The target was ribosome-binding factor A from Dehalococcoides, a bacterial protein that assists maturation of the small ribosomal subunit. The sequence used may represent one domain of it.

Target sequence: MSRRVKKLNQLFRADISALLQKEVRDPRLDTLLSVNEVDVSEDMRHATVYVSHLAGDEHKDEILAALNAAAGFFRTEIAKKTDIRYMPVFNFIWDDTIERGVRLNTLIDRVTQHQPED

Starting design, a 92-residue minibinder: SDEEELEKNKQRIVRIMRRGLKKASDTYKMVLLAKEKEAKERYKRGVSRIVKKYVKIIKKLLAKLPISDEVREVAKIFIDVLENYLESAKKQ

Predicted starting complex, target first:
């Protein structure tokens, strides 16, 4: 990963996070939503934005729909604030790290409730 | 009895897994919430330390203790989940 791509990843992560907190009014996009990582492609035409929700994945599909519907807004607003020659197209996908932890808790609970086998 | 031993070993492994998972999850959430680079890096190191500690402990117990197949499979999933917390934290 080039130094320029690493800098863009951090820039976009910060800018998208700030826009979510300050500018976006969609009730599906609350303060527990987290922008975890941005991965700008080497040709800088696409950026994948990884998100999660601290309360879990219950509203995952609604959150992703709202974020991807707002992708043009994020692209436009960030372009106004930066001197980037080419603005990538943003695509939002779910970071399942927290969800996998929640699921593991369920598995541990099930094992705790089971009787030992003979 | 064998049943009592399996239950005791299960309870021990479950307690350790719950503690390790809670610590990894809580610290990873702090990585996500951190606004300052230095704080974020500190929490990332915390995730690494927690994951390495608890994965090592569980691997040792899996090699040493008689446990049911069910407990063994959940413990293997625990190892994978914790290692994923570490990989995800590194990307932050």
């Amino acid at each position: 990963m080039s130094r320029r791509v690493k800098k863009l990843n951090q820039l976009f992560r910060a800018d998208i996070s700030a826009l979510l907190q300050k500018e976006v009014r969609d009730p599906r996009l609350d303060t527990l939503l987290s922008v975890n990582e941005v991965d700008v492609s080497e040709d800088m035409r696409h950026a994948t934005v990884y998100v999660s929700h601290l309360a879990g994945d219950e509203h995952k599909d609604e959150i992703l729909a709202a974020l991807n519907a707002a992708a043009g807004f994020f692209r436009t607003e960030i372009a106004k604030k930066t001197d980037i020659r080419y603005m990538p197209v943003f695509n939002f996908i779910w970071d399942d790290t927290i969800e996998r932890g929640v699921r593991l808790n369920t598995l541990i609970d099930r094992v705790t409730q089971h009787q030992p086998e003979d | 009895s064998d049943e009592e031993e399996l239950e005791k070993n299960k309870q021990r492994i479950v307690r350790i897994m719950r503690r390790g998972l809670k610590k990894a999850s809580d610290t990873y959430k702090m990585v996500l919430l951190a606004k300052e680079k230095e704080a974020k890096e500190r929490y990332k190191r915390g995730v690494s330390r927690i994951v390495k500690k608890y994965v090592k402990i569980i691997k040792k117990l899996l090699a040493k203790l008689p446990i049911s197949d069910e407990v063994r499979e959940v413990a293997k999933i625990f190892i994978d989940v914790l290692e994923n917390y570490l990989e995800s934290a590194k990307k932050q």

The site ran along a target helix from T97 to T112, with hydrophobic side chains at I98, L104, L107, I108 and V111. It extended to loop residues L54, D95 and H114, strand residues N36 and E37, and R13 on another helix. The binder faced this surface with its first and third helices. All structures and binding outcomes described here were estimated by computation, and none was measured. Each trial added one mutation to the working design, the best obtained up to that point.

In trial 1, K29Y lowered predicted affinity. Both the lysine and the tyrosine, on the binder's first helix, lay against target L54 and I98. With the ring present, however, binder Y28 lost contact with target I98 and binder L33 with target L54. The bulkier, stiffer side chain may have crowded its neighbors away from this hydrophobic patch.

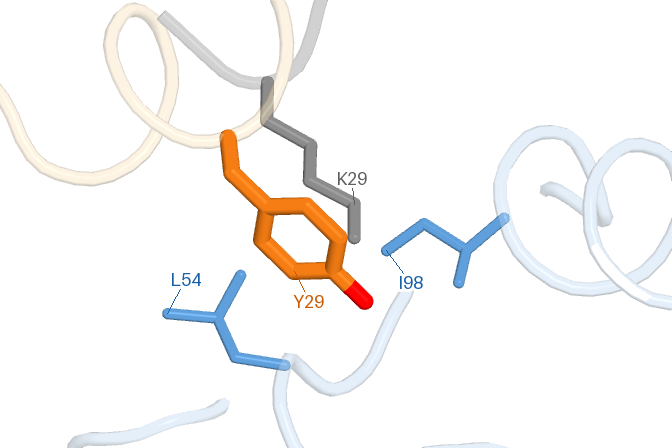
K29Y beside target L54 and I98, with the old side chain in gray, the new one in orange and target residues in blue. Only one of the repeated predictions is pictured each time, with dashes for its possible hydrogen bonds; the description keeps to bonds found in a majority of the models.

Trial 2 introduced K59R, and the design ranked about the same. Neither side chain at this position on the binder's second helix made a persistent contact with the target, and the exchange preserved the positive charge. K59 was kept.

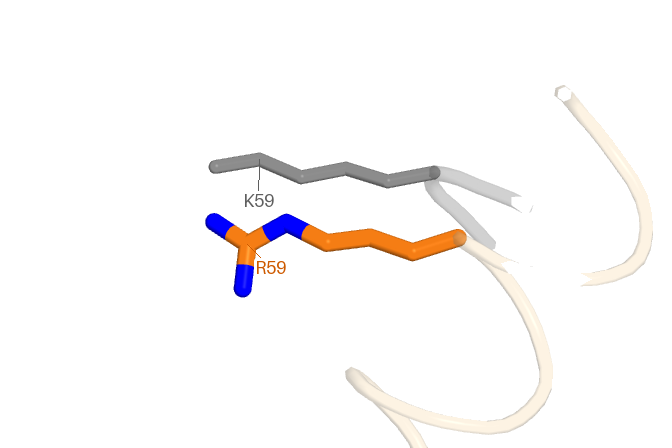
K59R, with no target residue near enough to be drawn.

K76L, in trial 3, left computed binding essentially unchanged. This position on the binder's third helix did not engage the target as either lysine or leucine. Elsewhere, binder N84 gained a hydrogen bond to target R100 and binder Y85 met target G101, but these additions brought no evident benefit.

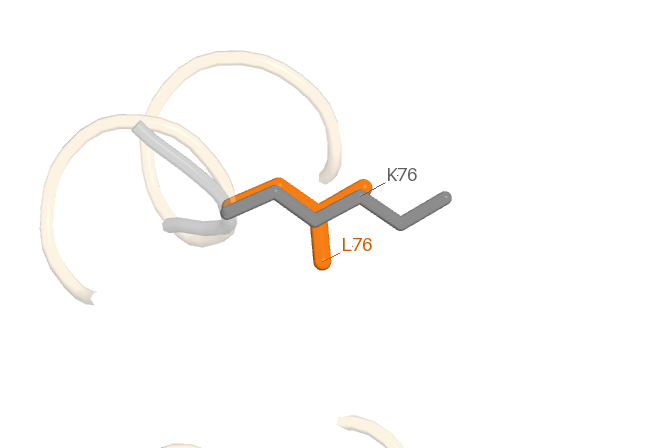
K76L, with no target residue within drawing range.

With L6A in trial 4, predicted affinity held steady. The leucine, near the start of the binder's first helix, had no lasting contact with the target, and neither did the alanine. Shortening it apparently removed nothing that the interface relied on.

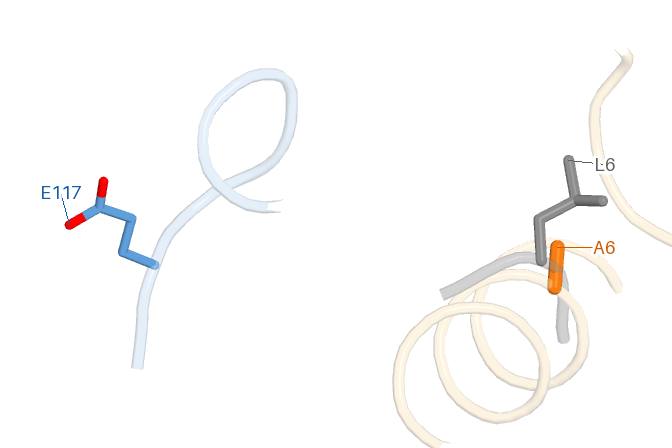
L6A shown with target E117.

Trial 5 tested L62I, which was predicted to bind about as well as the working design. Both isomers stayed clear of the target on the binder's second helix. The contact between binder V74 and target L107 dropped out, without an appreciable cost.

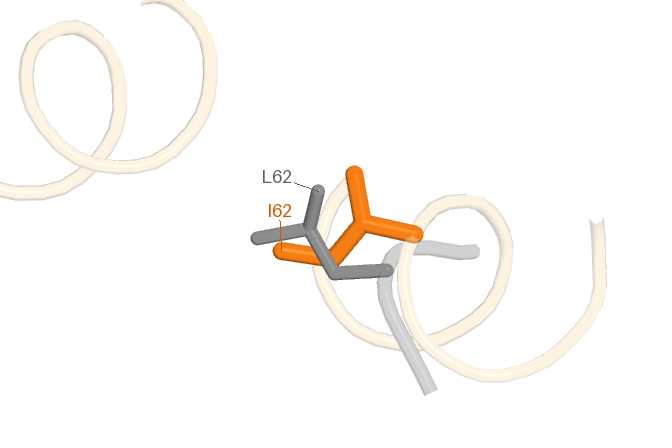
L62I, with no target residue close enough to show.

In trial 6, K10R made little difference to computed binding. On the binder's first helix, K10 had hydrogen-bonded to the backbone of target V111 and H114 and rested against V111. Arginine bonded to the backbone of V111 and T112 and leaned on T112, while binder Y85 gained contact with target G101. One set of interactions at the end of the target helix seemed to have replaced another of similar value.

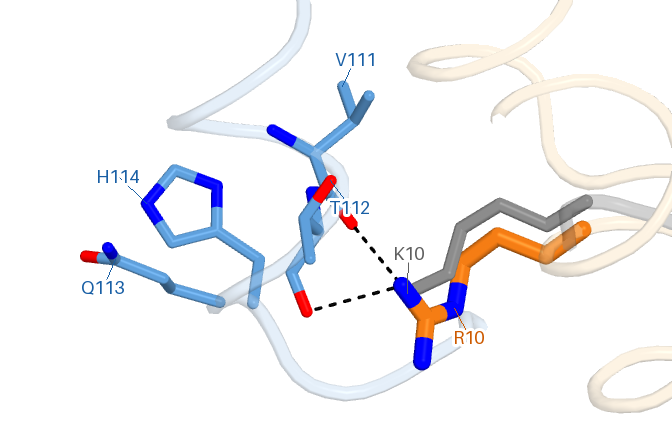
K10R alongside target V111, T112, Q113 and H114.

L33K, in trial 7, did not shift the ranking appreciably. The leucine at the end of the binder's first helix had made a hydrophobic contact with target L54, whereas the lysine found no stable partner. That contact appeared dispensable, which suggests that its loss alone did not account for the K29Y result.

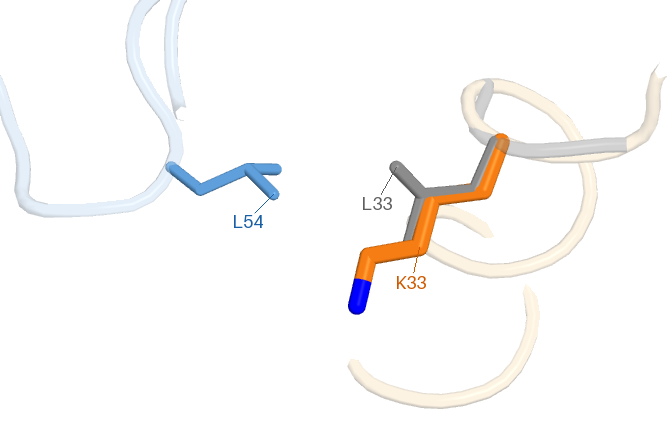
L33K next to target L54.

Trial 8 introduced S88Y, and computed binding went down. S88, on the binder's third helix, had sat against target T97 and hydrogen-bonded to it. Tyrosine lost both interactions and lay against target D95 instead, and a new salt bridge between binder D80 and target R100 did not compensate. Serine probably suited this spot because its short side chain placed a hydroxyl close to the threonine, whereas the tyrosine hydroxyl sits much farther from the backbone.

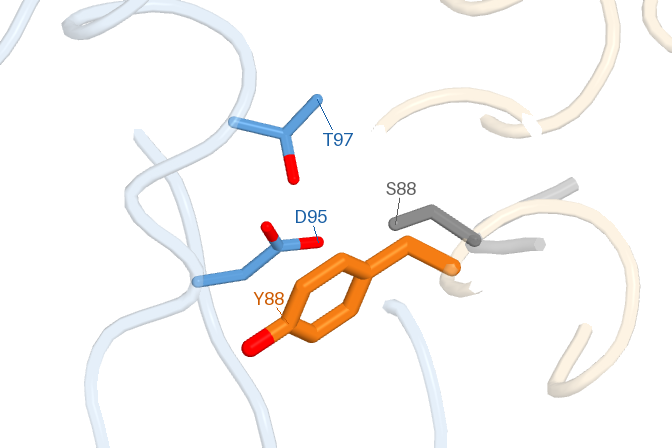
S88Y with target D95 and T97.

After K91R in trial 9, predicted affinity was much as before. The lysine, near the end of the binder's third helix, had touched target E37. Arginine kept that contact and added a salt bridge, while binder E70 no longer rested against target H114. The ion pair may have gained little because charged groups at an interface edge are already well solvated by water.

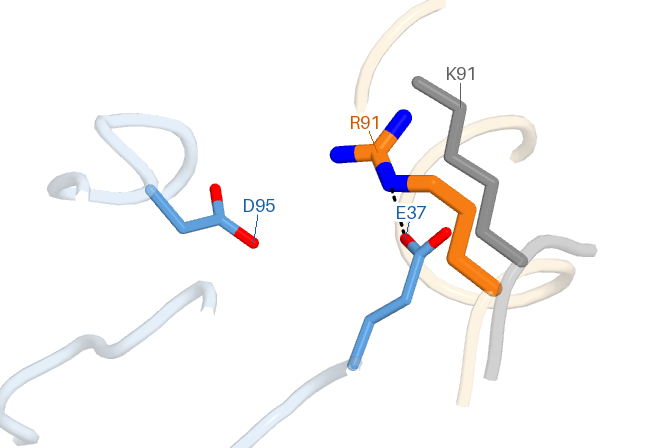
K91R near target E37 and D95.

F78L, in trial 10, ranked level with the working design. Leucine preserved the contact that phenylalanine had made from the binder's third helix to target L104. Nearby, binder V71 came against target V111 and binder I77 against target L104. An aliphatic side chain thus seemed to serve as well as an aromatic one.

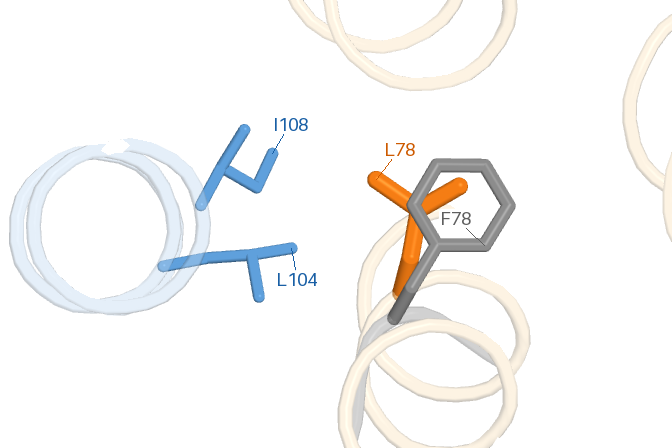
F78L facing target L104 and I108.

In trial 11, N84Q produced no clear change in computed binding. N84, on the binder's third helix, had hydrogen-bonded to target T97 and lain against R100. The longer glutamine formed hydrogen bonds with target D96, T97 and R100 and rested on T97. The wider network gave no advantage, possibly because it required ordering a more flexible side chain.

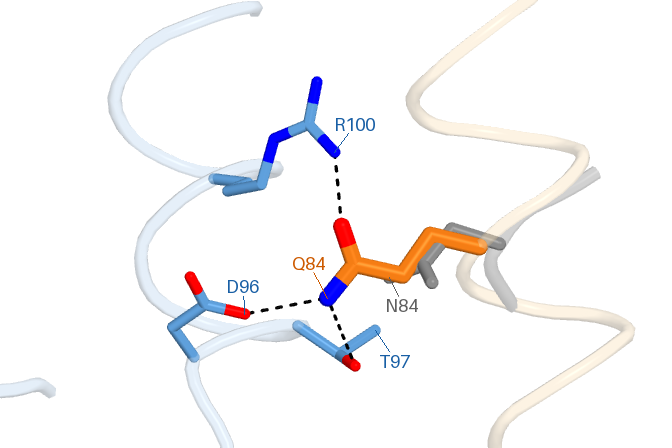
N84Q with target D96, T97 and R100.

Trial 12 tested L6H, and predicted affinity again stayed level. Histidine only grazed D118 at the target's C-terminus, where leucine had made no regular contact, and binder L21 picked up target G101. Together with L6A, this indicated that binder position 6 had little influence on the interface.

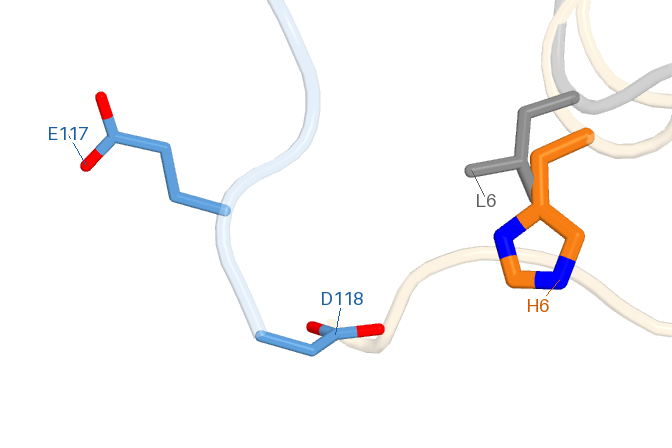
L6H near target E117 and D118.

K10A, in trial 13, was predicted to bind about equally well. Alanine gave up the lysine's hydrogen bonds to the target backbone at V111 and H114, along with its nonpolar contact with V111. Binder E70 also lost its hydrogen bond to target H114, while binder V14 gained contact with target T112. Since both arginine and alanine were tolerated, the bonds from position 10 probably contributed little.

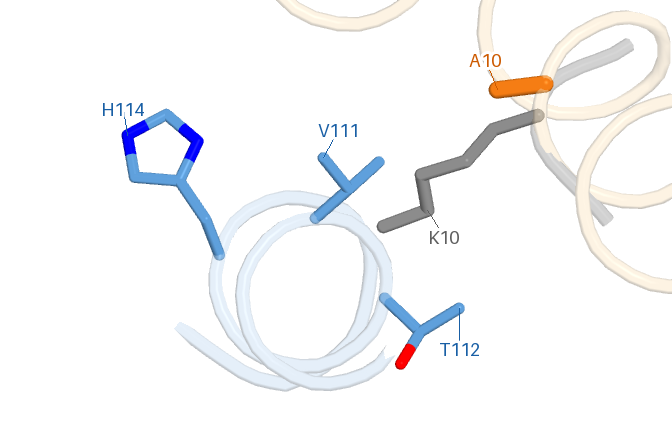
K10A with target V111, T112 and H114.

With V74F in trial 14, predicted affinity fell. Phenylalanine on the binder's third helix touched target L107 and V111, as valine had, but the surrounding contacts rearranged. Binder E70 lost its interactions with target H114, and binder I77 moved from target L107 to L104. Binder V14 and R18 gained contacts with target T112 and H114, respectively. The ring was probably too large for a space that valine already filled, disturbing the fit between the helices.

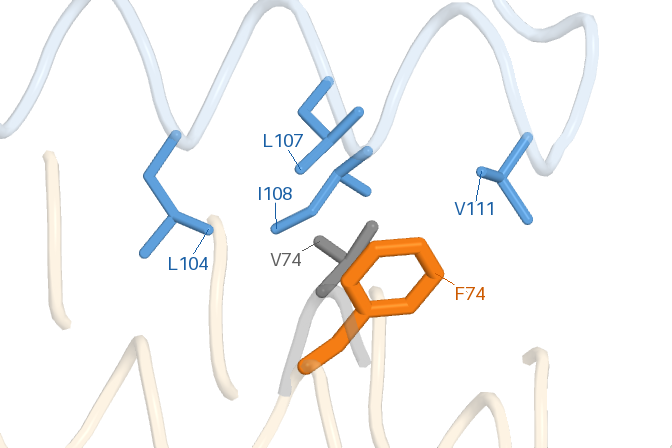
V74F among target L104, L107, I108 and V111.

In trial 15, Q92Y raised predicted affinity. The binder's C-terminal glutamine had touched target N36 and hydrogen-bonded to its backbone. Tyrosine hydrogen-bonded to target N36 and D95 and lay against both N36 and E37. Binder K91 lost its contact with E37, and binder N84 gained a hydrogen bond to target R100. The chain end presumably had room for a ring that could cover the strand surface while its hydroxyl reached a polar partner. This variant became the working design.

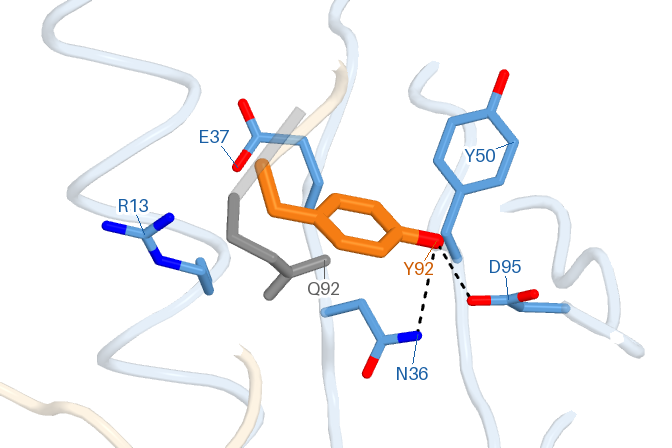
Q92Y with target R13, N36, E37, Y50 and D95.

V14A, added to the Q92Y design in trial 16, left the ranking about where it was. Valine on the binder's first helix had only brushed target I108, V111 and T112, and alanine still brushed I108 and T112, so there was apparently little to lose. Binder L21 gained contact with target G101, while binder V74 and I77 lost contact with target I108 and L107, respectively. V14 was retained.

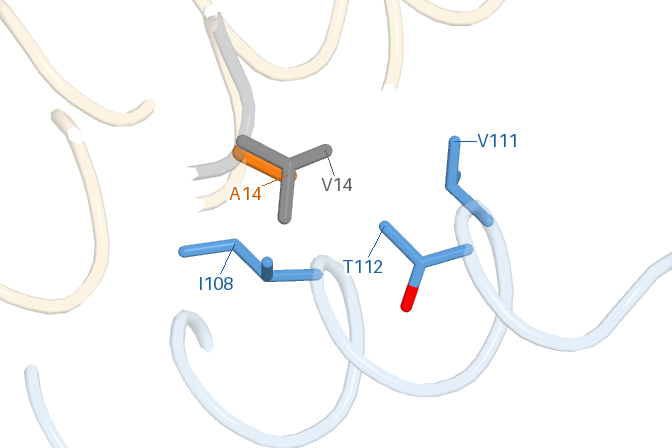
V14A opposite target I108, V111 and T112.

Trial 17 introduced I16T, and computed binding went up. Neither residue at this position on the binder's first helix engaged the target, so direct contacts did not explain the gain. Elsewhere, binder V14 settled against target I108, binder L21 met target G101, and the backbone of binder L32 hydrogen-bonded to target R13. The smaller, more polar threonine may have altered how the helix was seated. I16T joined Q92Y in the working design.

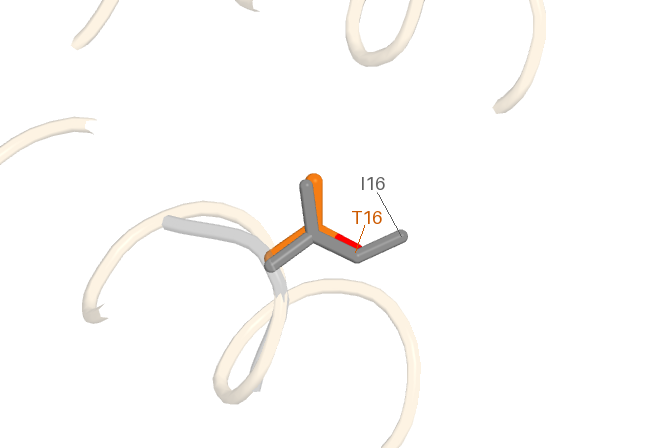
I16T, with no target residue near enough to be drawn.

E3S, in trial 18, had no clear effect on predicted affinity. The glutamate near the binder's N-terminus had no persistent target partner, and serine made only a glancing contact with target P116. Removing a negative charge near the target's acidic tail gave no evident benefit, and E3 was kept.

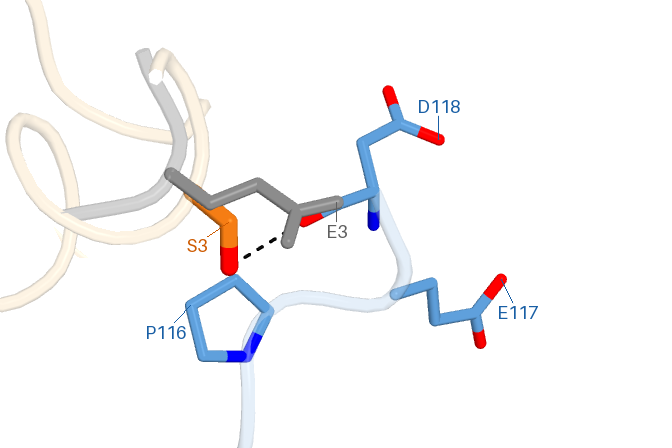
E3S near target P116, E117 and D118.

In trial 19, Y28R ranked far lower. Y28, on the binder's first helix, had hydrogen-bonded to target D95 while its ring lay against T97 and I98. The arginine variant could not be placed reliably on the target, so its contacts were unknown. Although arginine could in principle pair with an aspartate, the result suggested that a flexible, charged side chain could not replace the ring and hydroxyl here.

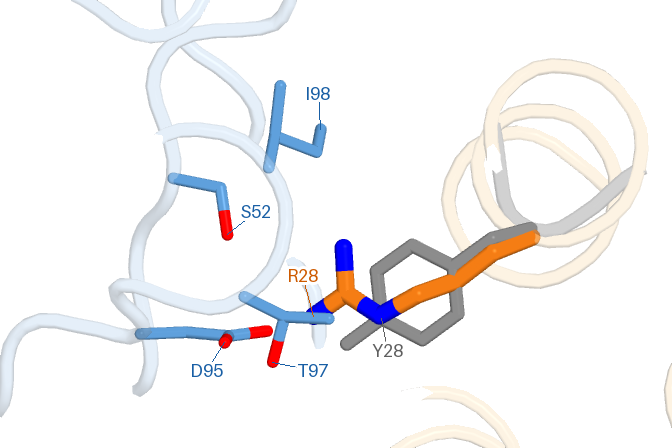
Y28R laid onto the earlier design's pose, with target S52, D95, T97 and I98.

The best design overall carried Q92Y and I16T. It was predicted to bind far better than the starting design, and its interface was modelled with confidence.

Final design: SDEEELEKNKQRIVRTMRRGLKKASDTYKMVLLAKEKEAKERYKRGVSRIVKKYVKIIKKLLAKLPISDEVREVAKIFIDVLENYLESAKKY

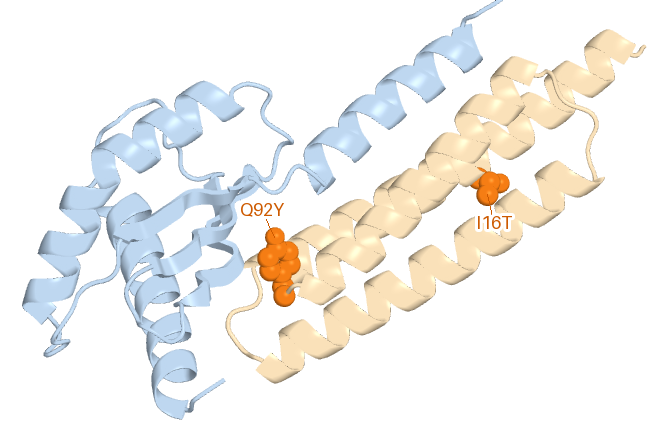
The whole final complex, with the target in pale blue, the binder in pale orange and the side chains changed by I16T and Q92Y as orange spheres.

Taken together, the predictions favored a close hydrophobic fit along the target helix. Binder V14, M17, L21, V74, I77, F78 and V81 covered target L104, L107, I108 and V111, with binder R18 forming a salt bridge to target D109. Position 74 did better with valine than with phenylalanine, whereas position 78 accepted phenylalanine or leucine. The roles of M17, R18, L21, I77 and V81 rested on modelled contacts alone.

Around target D95, T97 and I98, the predictions favored tyrosine at binder position 28, a small hydroxyl side chain at 88, and a flexible lysine at 29, which also reached target L54. Tyrosine was preferred at 92, where in the final complex it bonded to target N36 and D95 and lay against N36, E37 and Y50. Threonine was favored over isoleucine at 16, apparently through an indirect effect.

Extra polar interactions from binder positions 84 and 91 brought no predicted gain, and the changes tried at 3, 6, 10, 14, 33, 59, 62 and 76 mattered little. The changes to avoid, according to the predictions, were aromatic bulk at 29, 74 or 88 and, most of all, replacement of Y28 with arginine.